Sequence variation in a minibinder directed against MecI

The target is the methicillin resistance regulatory protein MecI from Planctomycetota.

Target sequence: MPPRPGLSKAELEIARIVWGLKSATVRQVHDALPVGRDVDFTTVQTYLKRLEEKGYLKVRLENRTRIYAPRVKPRTVIRETVDDLVERLFGGDAMPLMQHLVEEKEFTTADIEQLRSLLNRLEGDSDV

Starting binder sequence: SLPEIQEQFEILLELLMVYARDEGDEELFRMAESALKAVEREGGRSERAMMLFISALAYFYSQ

Here is the predicted structure of the unmutated complex.
Amino acid sequence: MPPRPGLSKAELEIARIVWGLKSATVRQVHDALPVGRDVDFTTVQTYLKRLEEKGYLKVRLENRTRIYAPRVKPRTVIRETVDDLVERLFGGDAMPLMQHLVEEKEFTTADIEQLRSLLNRLEGDSDV
Amino acid sequence: SLPEIQEQFEILLELLMVYARDEGDEELFRMAESALKAVEREGGRSERAMMLFISALAYFYSQ
Repeated sequence: MPPRPGLSKAELEIARIVWGLKSATVRQVHDALPVGRDVDFTTVQTYLKRLEEKGYLKVRLENRTRIYAPRVKPRTVIRETVDDLVERLFGGDAMPLMQHLVEEKEFTTADIEQLRSLLNRLEGDSDV
Repeated sequence: SLPEIQEQFEILLELLMVYARDEGDEELFRMAESALKAVEREGGRSERAMMLFISALAYFYSQ
């Protein structure tokens, strides 16, 4: 099954509101934005549509009104994001180490040094 | 690049905070929040920020 496209920070902000509300119209999401957040109704509508297209939300019609709800739980999104991040940042040959470090309850000095080495490699690649 | 990498760390940490609130896990929330602040202040490649990030993930997976 192909992975879901990643979330932007703006999309996450909208998804968080739907996760909290459990089901919501565009109006309800717009009204739930923090005071001082200057996001117009049309922009919220666009993000909700994109979140549905990306597979994070589902939508149904109720009396001609779109009702959005979560398709996936935050835990699922977190696991998918971790997998994608490890793949993109550290590559396949570093993936077993990163999975080991993420799953360990305790970090050793050797683990920290291995992480430092990986970060130095990524920093060098970014400079190229 | 570096800005995209930092944004990805921030997204994941915000997701961990959402999960922690949903589960009522105050410790995970605090860990993820501390890591997020470190990433925002020091960048996504900071050793300190990364250790805080990995610690929050390790805690999350220990659940």

All structures and binding effects described here are computed, and only experiment could confirm them.

The first binder mutant, p.Glu14Phe+p.Leu16Ala, is predicted to reduce affinity relative to the starting baseline. Phe14 still touches target Leu12 but cannot keep the glutamate's salt bridge to target Lys9, while the shorter Ala16 loses target Ile78. Either loss could contribute.

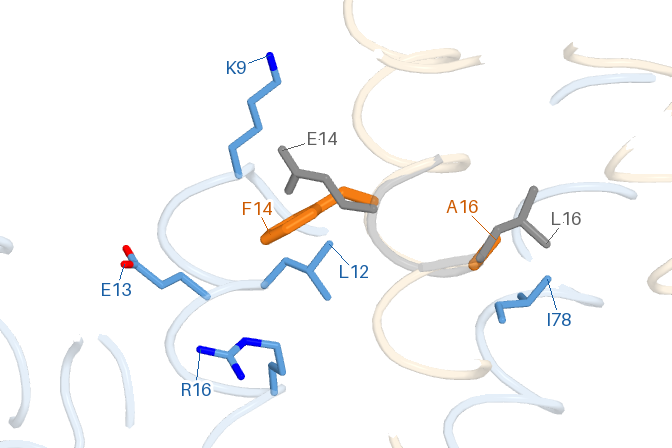
The p.Glu14Phe+p.Leu16Ala mutations, with old side chains gray, new ones orange, and target Lys9, Leu12 and Ile78 blue. Throughout, dashed lines are the polar contacts of just the one model drawn; some don't hold up in repeat predictions, and the text doesn't count them.

Relative to the baseline, p.Ile11Ser+p.Glu14Phe is predicted to disfavor complex formation. Binder Ile11 rests against target Ser8, Lys9 and Leu12, whereas the small, polar serine only grazes the latter two. Phe14 turns to target Arg16, and binder positions 10 and 14 both lose their salt bridges to target Lys9.

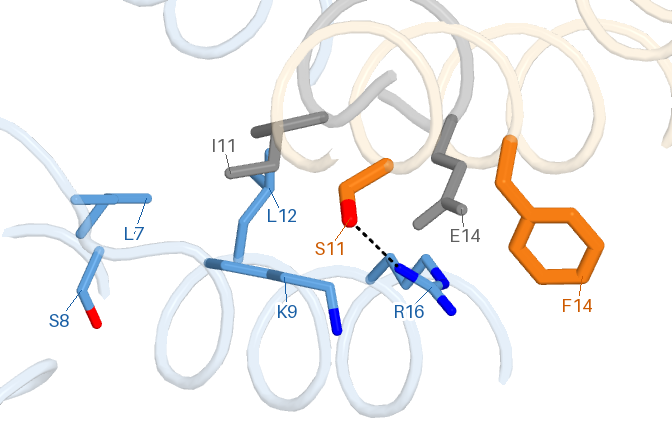
The p.Ile11Ser+p.Glu14Phe mutations beside target Ser8, Lys9, Leu12 and Arg16.

One would expect p.Glu47Pro to bind far more tightly, and it becomes the baseline. The binder shifts, exchanging a salt bridge between its third helix and target Arg116 for proline contacts with target Leu101, Glu104 and Glu106. Binder Met50, Leu57 and Tyr61 also gain contacts with target leucines. Removing a negative charge plausibly lets the helix settle beside the acidic target loop.

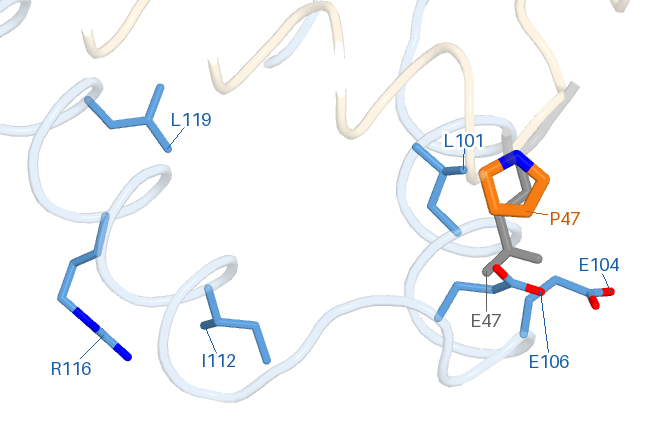
The p.Glu47Pro mutation with target Leu101, Glu104, Glu106 and Arg116.

Modelled in the complex, p.Leu57Phe+p.Ala58Leu appears to be a much weaker binder. Position 57 moves from target Leu118 to Val82, and binder Leu58 takes over the vacated contact, where alanine only skimmed target Gln114 and Arg121. Both new side chains find hydrophobic partners, so the contacts do not explain the decline.

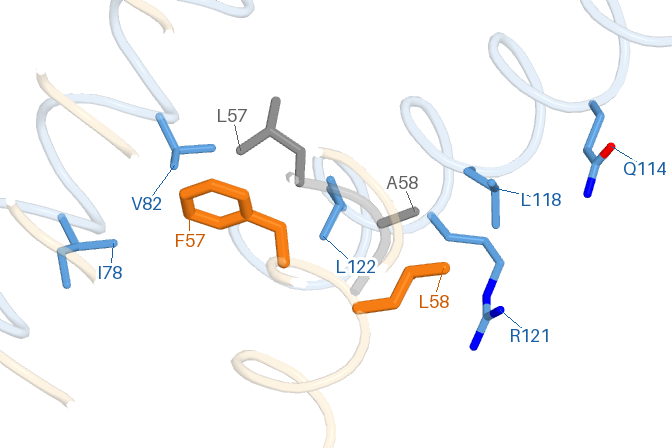
The p.Leu57Phe+p.Ala58Leu mutations near target Val82, Gln114, Leu118 and Arg121.

The predicted effect of p.Glu14Met+p.Asp22Gln is to strengthen the interaction, and both mutations are carried forward. In a shifted pose, Met14 lies against target Leu12 without the former salt bridge to target Lys9, and Gln22 meets target Pro74, which aspartate scarcely reached. Better packing may offset the lost charge pair, although neither mutation is tested alone.

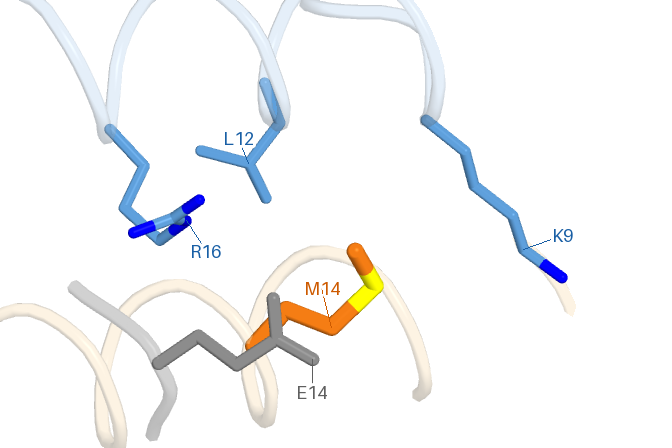
The p.Glu14Met mutation beside target Lys9, Leu12 and Arg16.

The p.Ile5Thr+p.Leu57Arg mutant behaves in the model as a severely compromised binder. In the baseline, Ile5 contacts target Leu89 and Leu57 brushes target Val82. The mutant cannot be placed reliably, so its contacts are unknown, but added polarity and charge probably suit these hydrophobic surfaces poorly.

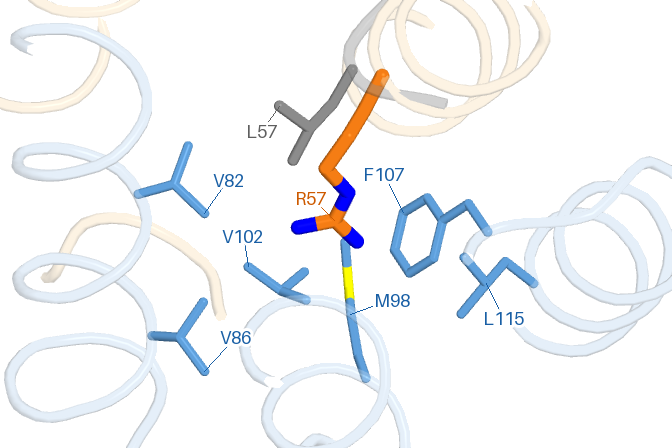
The p.Leu57Arg mutation, laid onto the earlier pose, with target Val82, Met98 and Phe107.

In complex with the target, p.Glu4Trp+p.Leu12Ala is computed to reduce affinity greatly. Tryptophan forfeits the salt bridge to target Arg88 and finds no stable partner. Binder Leu12 sits among target Ile78, Thr81 and Val82, whereas alanine only lightly touches target Val82 and Leu85 in an altered pose. The mutant thus gives up both charge pairing and hydrophobic packing.

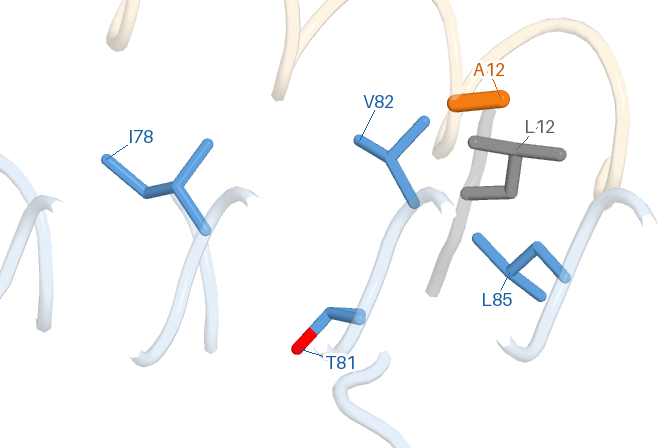
The p.Leu12Ala mutation with target Ile78, Thr81, Val82 and Leu85.

Against the baseline, p.Phe9Val+p.Met31Ala seems to leave predicted complex formation essentially unaffected, and it is not retained. Phe9 contacts target Leu85 and Phe90, while valine keeps only a marginal contact with the former. Position 31, in the second helix, has no lasting target contact in either form. New contacts from binder Ile5, Met51 and Leu57 may compensate for the missing ring.

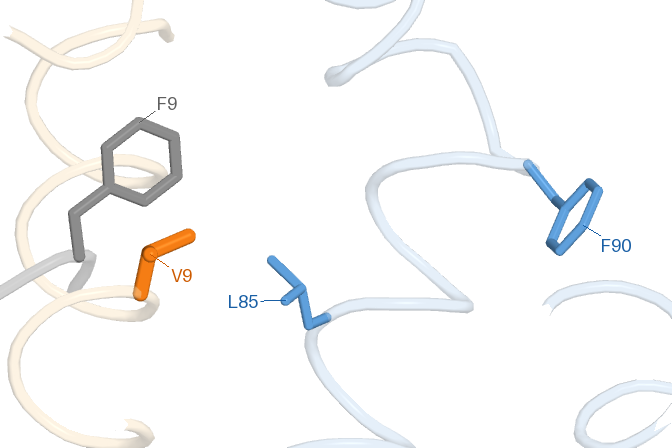
The p.Phe9Val mutation beside target Leu85 and Phe90.

One would expect p.Ile5Leu+p.Pro47Tyr to bind about as tightly as the baseline, which stays in place. Leu5 preserves the hydrophobic contact with target Leu89. Binder Pro47, which in this baseline lies against target Glu123, gives way to a tyrosine against target Ile112. This tolerance suggests that the earlier gain owes more to removing glutamate than to proline itself.

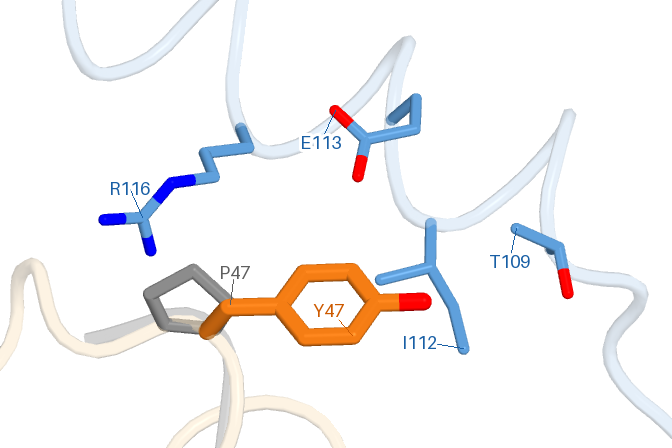
The p.Pro47Tyr mutation near target Ile112 and Arg116, with the old binder laid onto the new pose.

As modelled, p.Leu12Phe+p.Leu15Asp is a far weaker binder. Phe12 keeps the leucine's partners and adds target Leu85. Asp15, however, abandons the hydrophobic patch of target Leu12, Trp19, Val77 and Ile78 for a salt bridge with target Arg4, and the binder moves. The cost of burying a carboxylate is a likely cause, though the bulkier Phe12 may contribute.

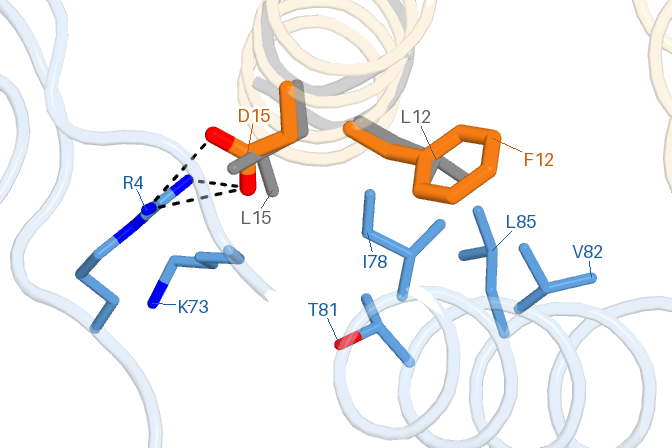
The p.Leu12Phe+p.Leu15Asp mutations near target Arg4, Ile78 and Leu85, with the old binder laid onto the new pose.

The computed effect of p.Gln8Leu+p.Tyr61Glu is a stronger interaction, and this mutant becomes the baseline. Gln8 touches target Leu85 and Leu89, whereas the more hydrophobic leucine lies along target Asp84, Leu85 and Arg88. As the pose changes, position 61 leaves target Arg79, Val82 and Val102 for Leu118, Arg121 and Leu122, forming a salt bridge with that arginine. Binder Glu40 also pairs with target Lys9, so both packing and charge complementarity may help.

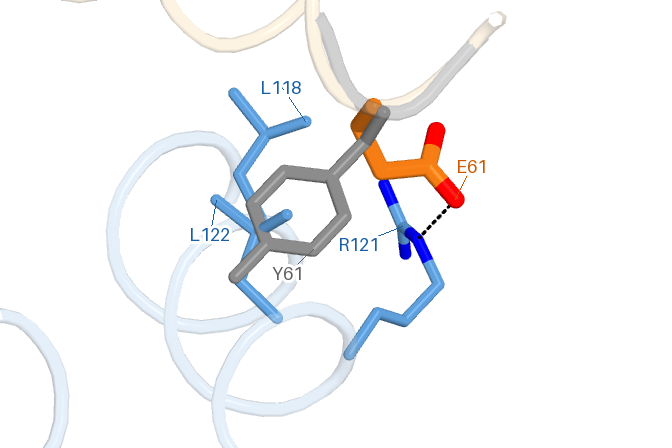
The p.Tyr61Glu mutation near target Leu118, Arg121 and Leu122, with the old binder laid onto the new pose.

The p.Met14Leu+p.Gly44Met mutant behaves in prediction much like the baseline and is not adopted. Leu14 keeps the contact with target Leu12 but loses target Lys9. In a binder loop, Met44 rests on target Leu97, which glycine hardly touches. These changes may roughly cancel.

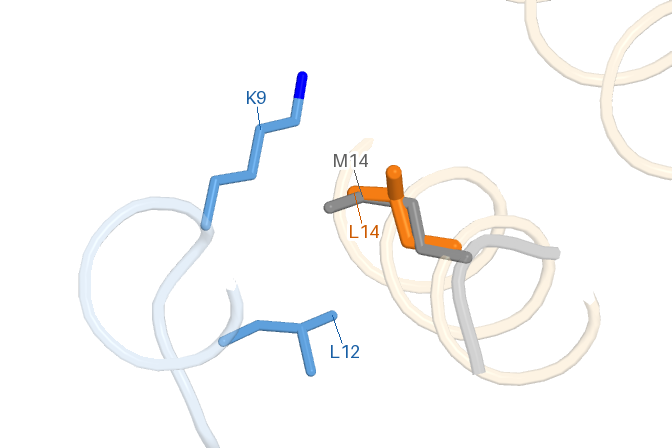
The p.Met14Leu mutation beside target Lys9 and Leu12.

For the modelled complex, p.Leu16Glu+p.Ile54Val is a strongly affinity-reducing change. Glu16 places a charged side chain against target Ile78, which leucine only grazes. Ile54 contacts target Phe107, Gln114 and Leu115, whereas the smaller valine meets target Met98 and Leu118. Binder Glu40 also loses its salt bridge. Either the new charge or the repacking could be responsible.

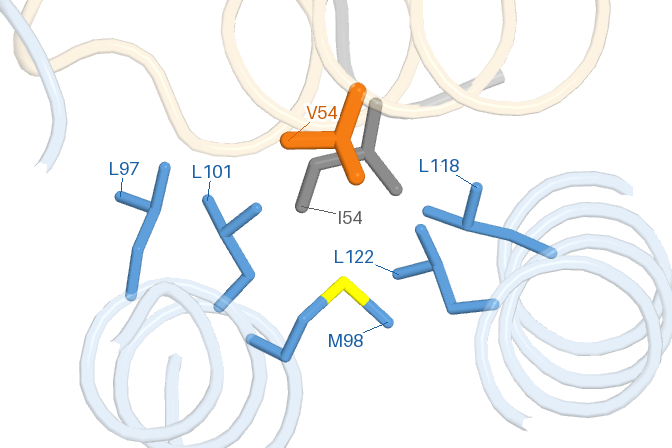
The p.Ile54Val mutation near target Met98 and Leu118, with the old binder laid onto the new pose.

Relative to the baseline, p.Gly44Lys+p.Phe53Arg is predicted to disfavor complex formation sharply. Phe53 spans target Leu85 and Leu115, and Gly44 lies close to target Leu97, but neither charged replacement holds a target contact. The binder shifts, and its Phe9 loses target Leu85 and Leu89, suggesting a wider disruption of hydrophobic packing.

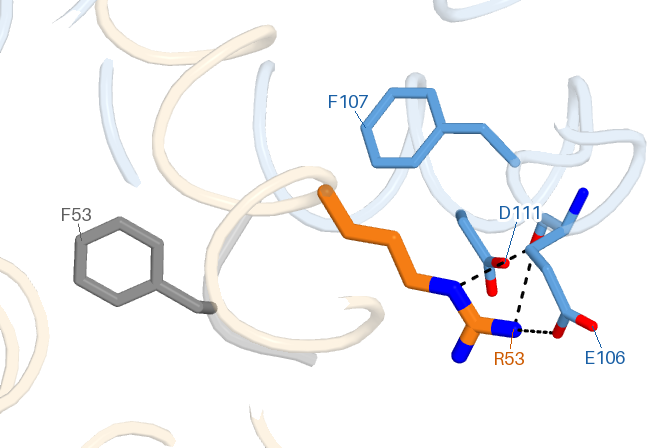
The p.Phe53Arg mutation with target Glu106, Phe107 and Asp111, the old binder laid onto the new pose.

One would expect p.Leu15Ala to bind about as tightly as the baseline, so leucine stays. Of the leucine's partners, target Leu12, Trp19, Val77 and Ile78, alanine keeps only Val77. Binder Ile11 and Leu16 gain contacts with target Thr81 and Ile78 respectively, which may explain why the bulk is dispensable.

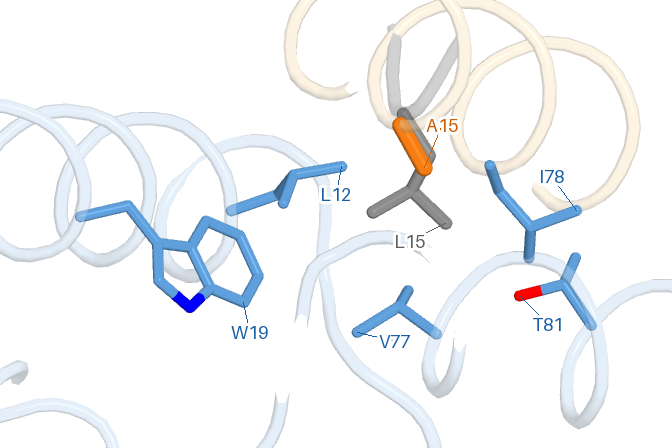
The p.Leu15Ala mutation with target Leu12, Trp19, Val77 and Ile78.

Modelled with the target, p.Leu15Ile+p.Tyr19Arg appears to be a much weaker binder. In the baseline, Leu15 occupies the patch around target Trp19, and Tyr19 lies against target Arg75 and Ile78. No dependable pose emerges for the mutant, so repulsion between binder Arg19 and target Arg75, or a poor fit of the β-branched isoleucine, remains conjecture.

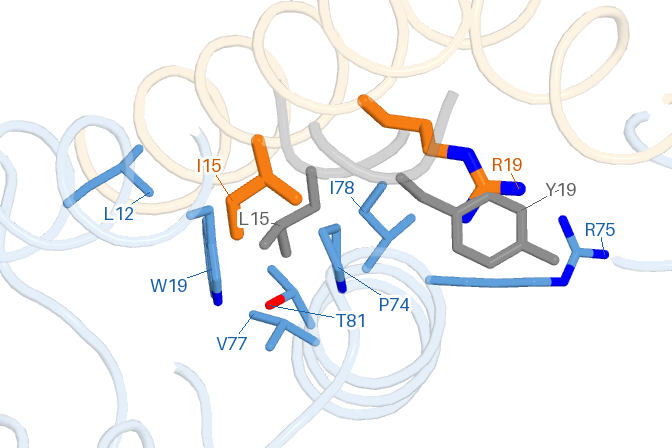
The p.Leu15Ile+p.Tyr19Arg mutations, laid onto the earlier pose, with target Trp19, Arg75 and Ile78.

The best design overall carries p.Gln8Leu+p.Glu14Met+p.Asp22Gln+p.Glu47Pro+p.Tyr61Glu. It has a confidently modelled interface and is predicted to bind far better than the starting design.

Final binder sequence: SLPEIQELFEILLMLLMVYARQEGDEELFRMAESALKAVEREGGRSPRAMMLFISALAYFESQ

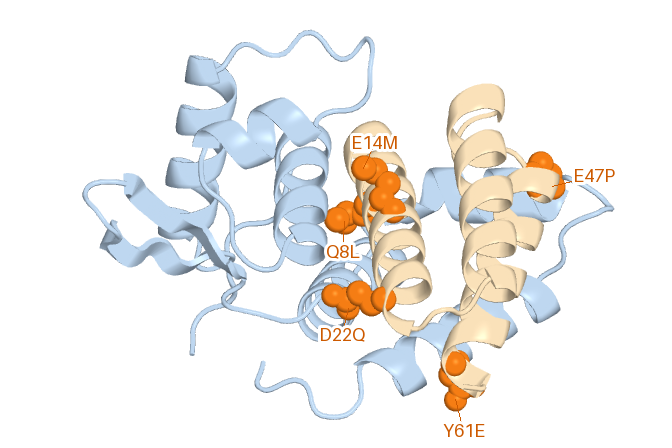
The final complex, with the target pale blue, the binder pale orange and side chains that differ from the start as orange spheres.

The predictions favor a binder whose first and third helices present a largely hydrophobic face to MecI. On the first, Ile5, Leu8, Ile11, Leu12 and Tyr19 cover target Ser8 to Leu12 and Arg75 to Leu89, with methionine or leucine accepted at binder position 14 and glutamine at 22. On the third, Phe53 and Ile54 engage target Leu85, Phe107 and Leu115. The clearest single preference is for proline over glutamate at binder position 47, where uncharged tyrosine also appears acceptable. Acidic residues fit where they meet target cations: binder Glu4 with Arg88, Glu10 and Glu40 with Lys9, and Glu61 with Arg121.

Smaller nonpolar side chains appear tolerable at binder positions 9 and 15. The predictions disfavor mutants that put charge at positions 15, 16, 19, 53 or 57, shrink positions 11, 12 or 54, or enlarge 57 and 58 together. Because these cautions all come from paired mutations, each is provisional for any one position.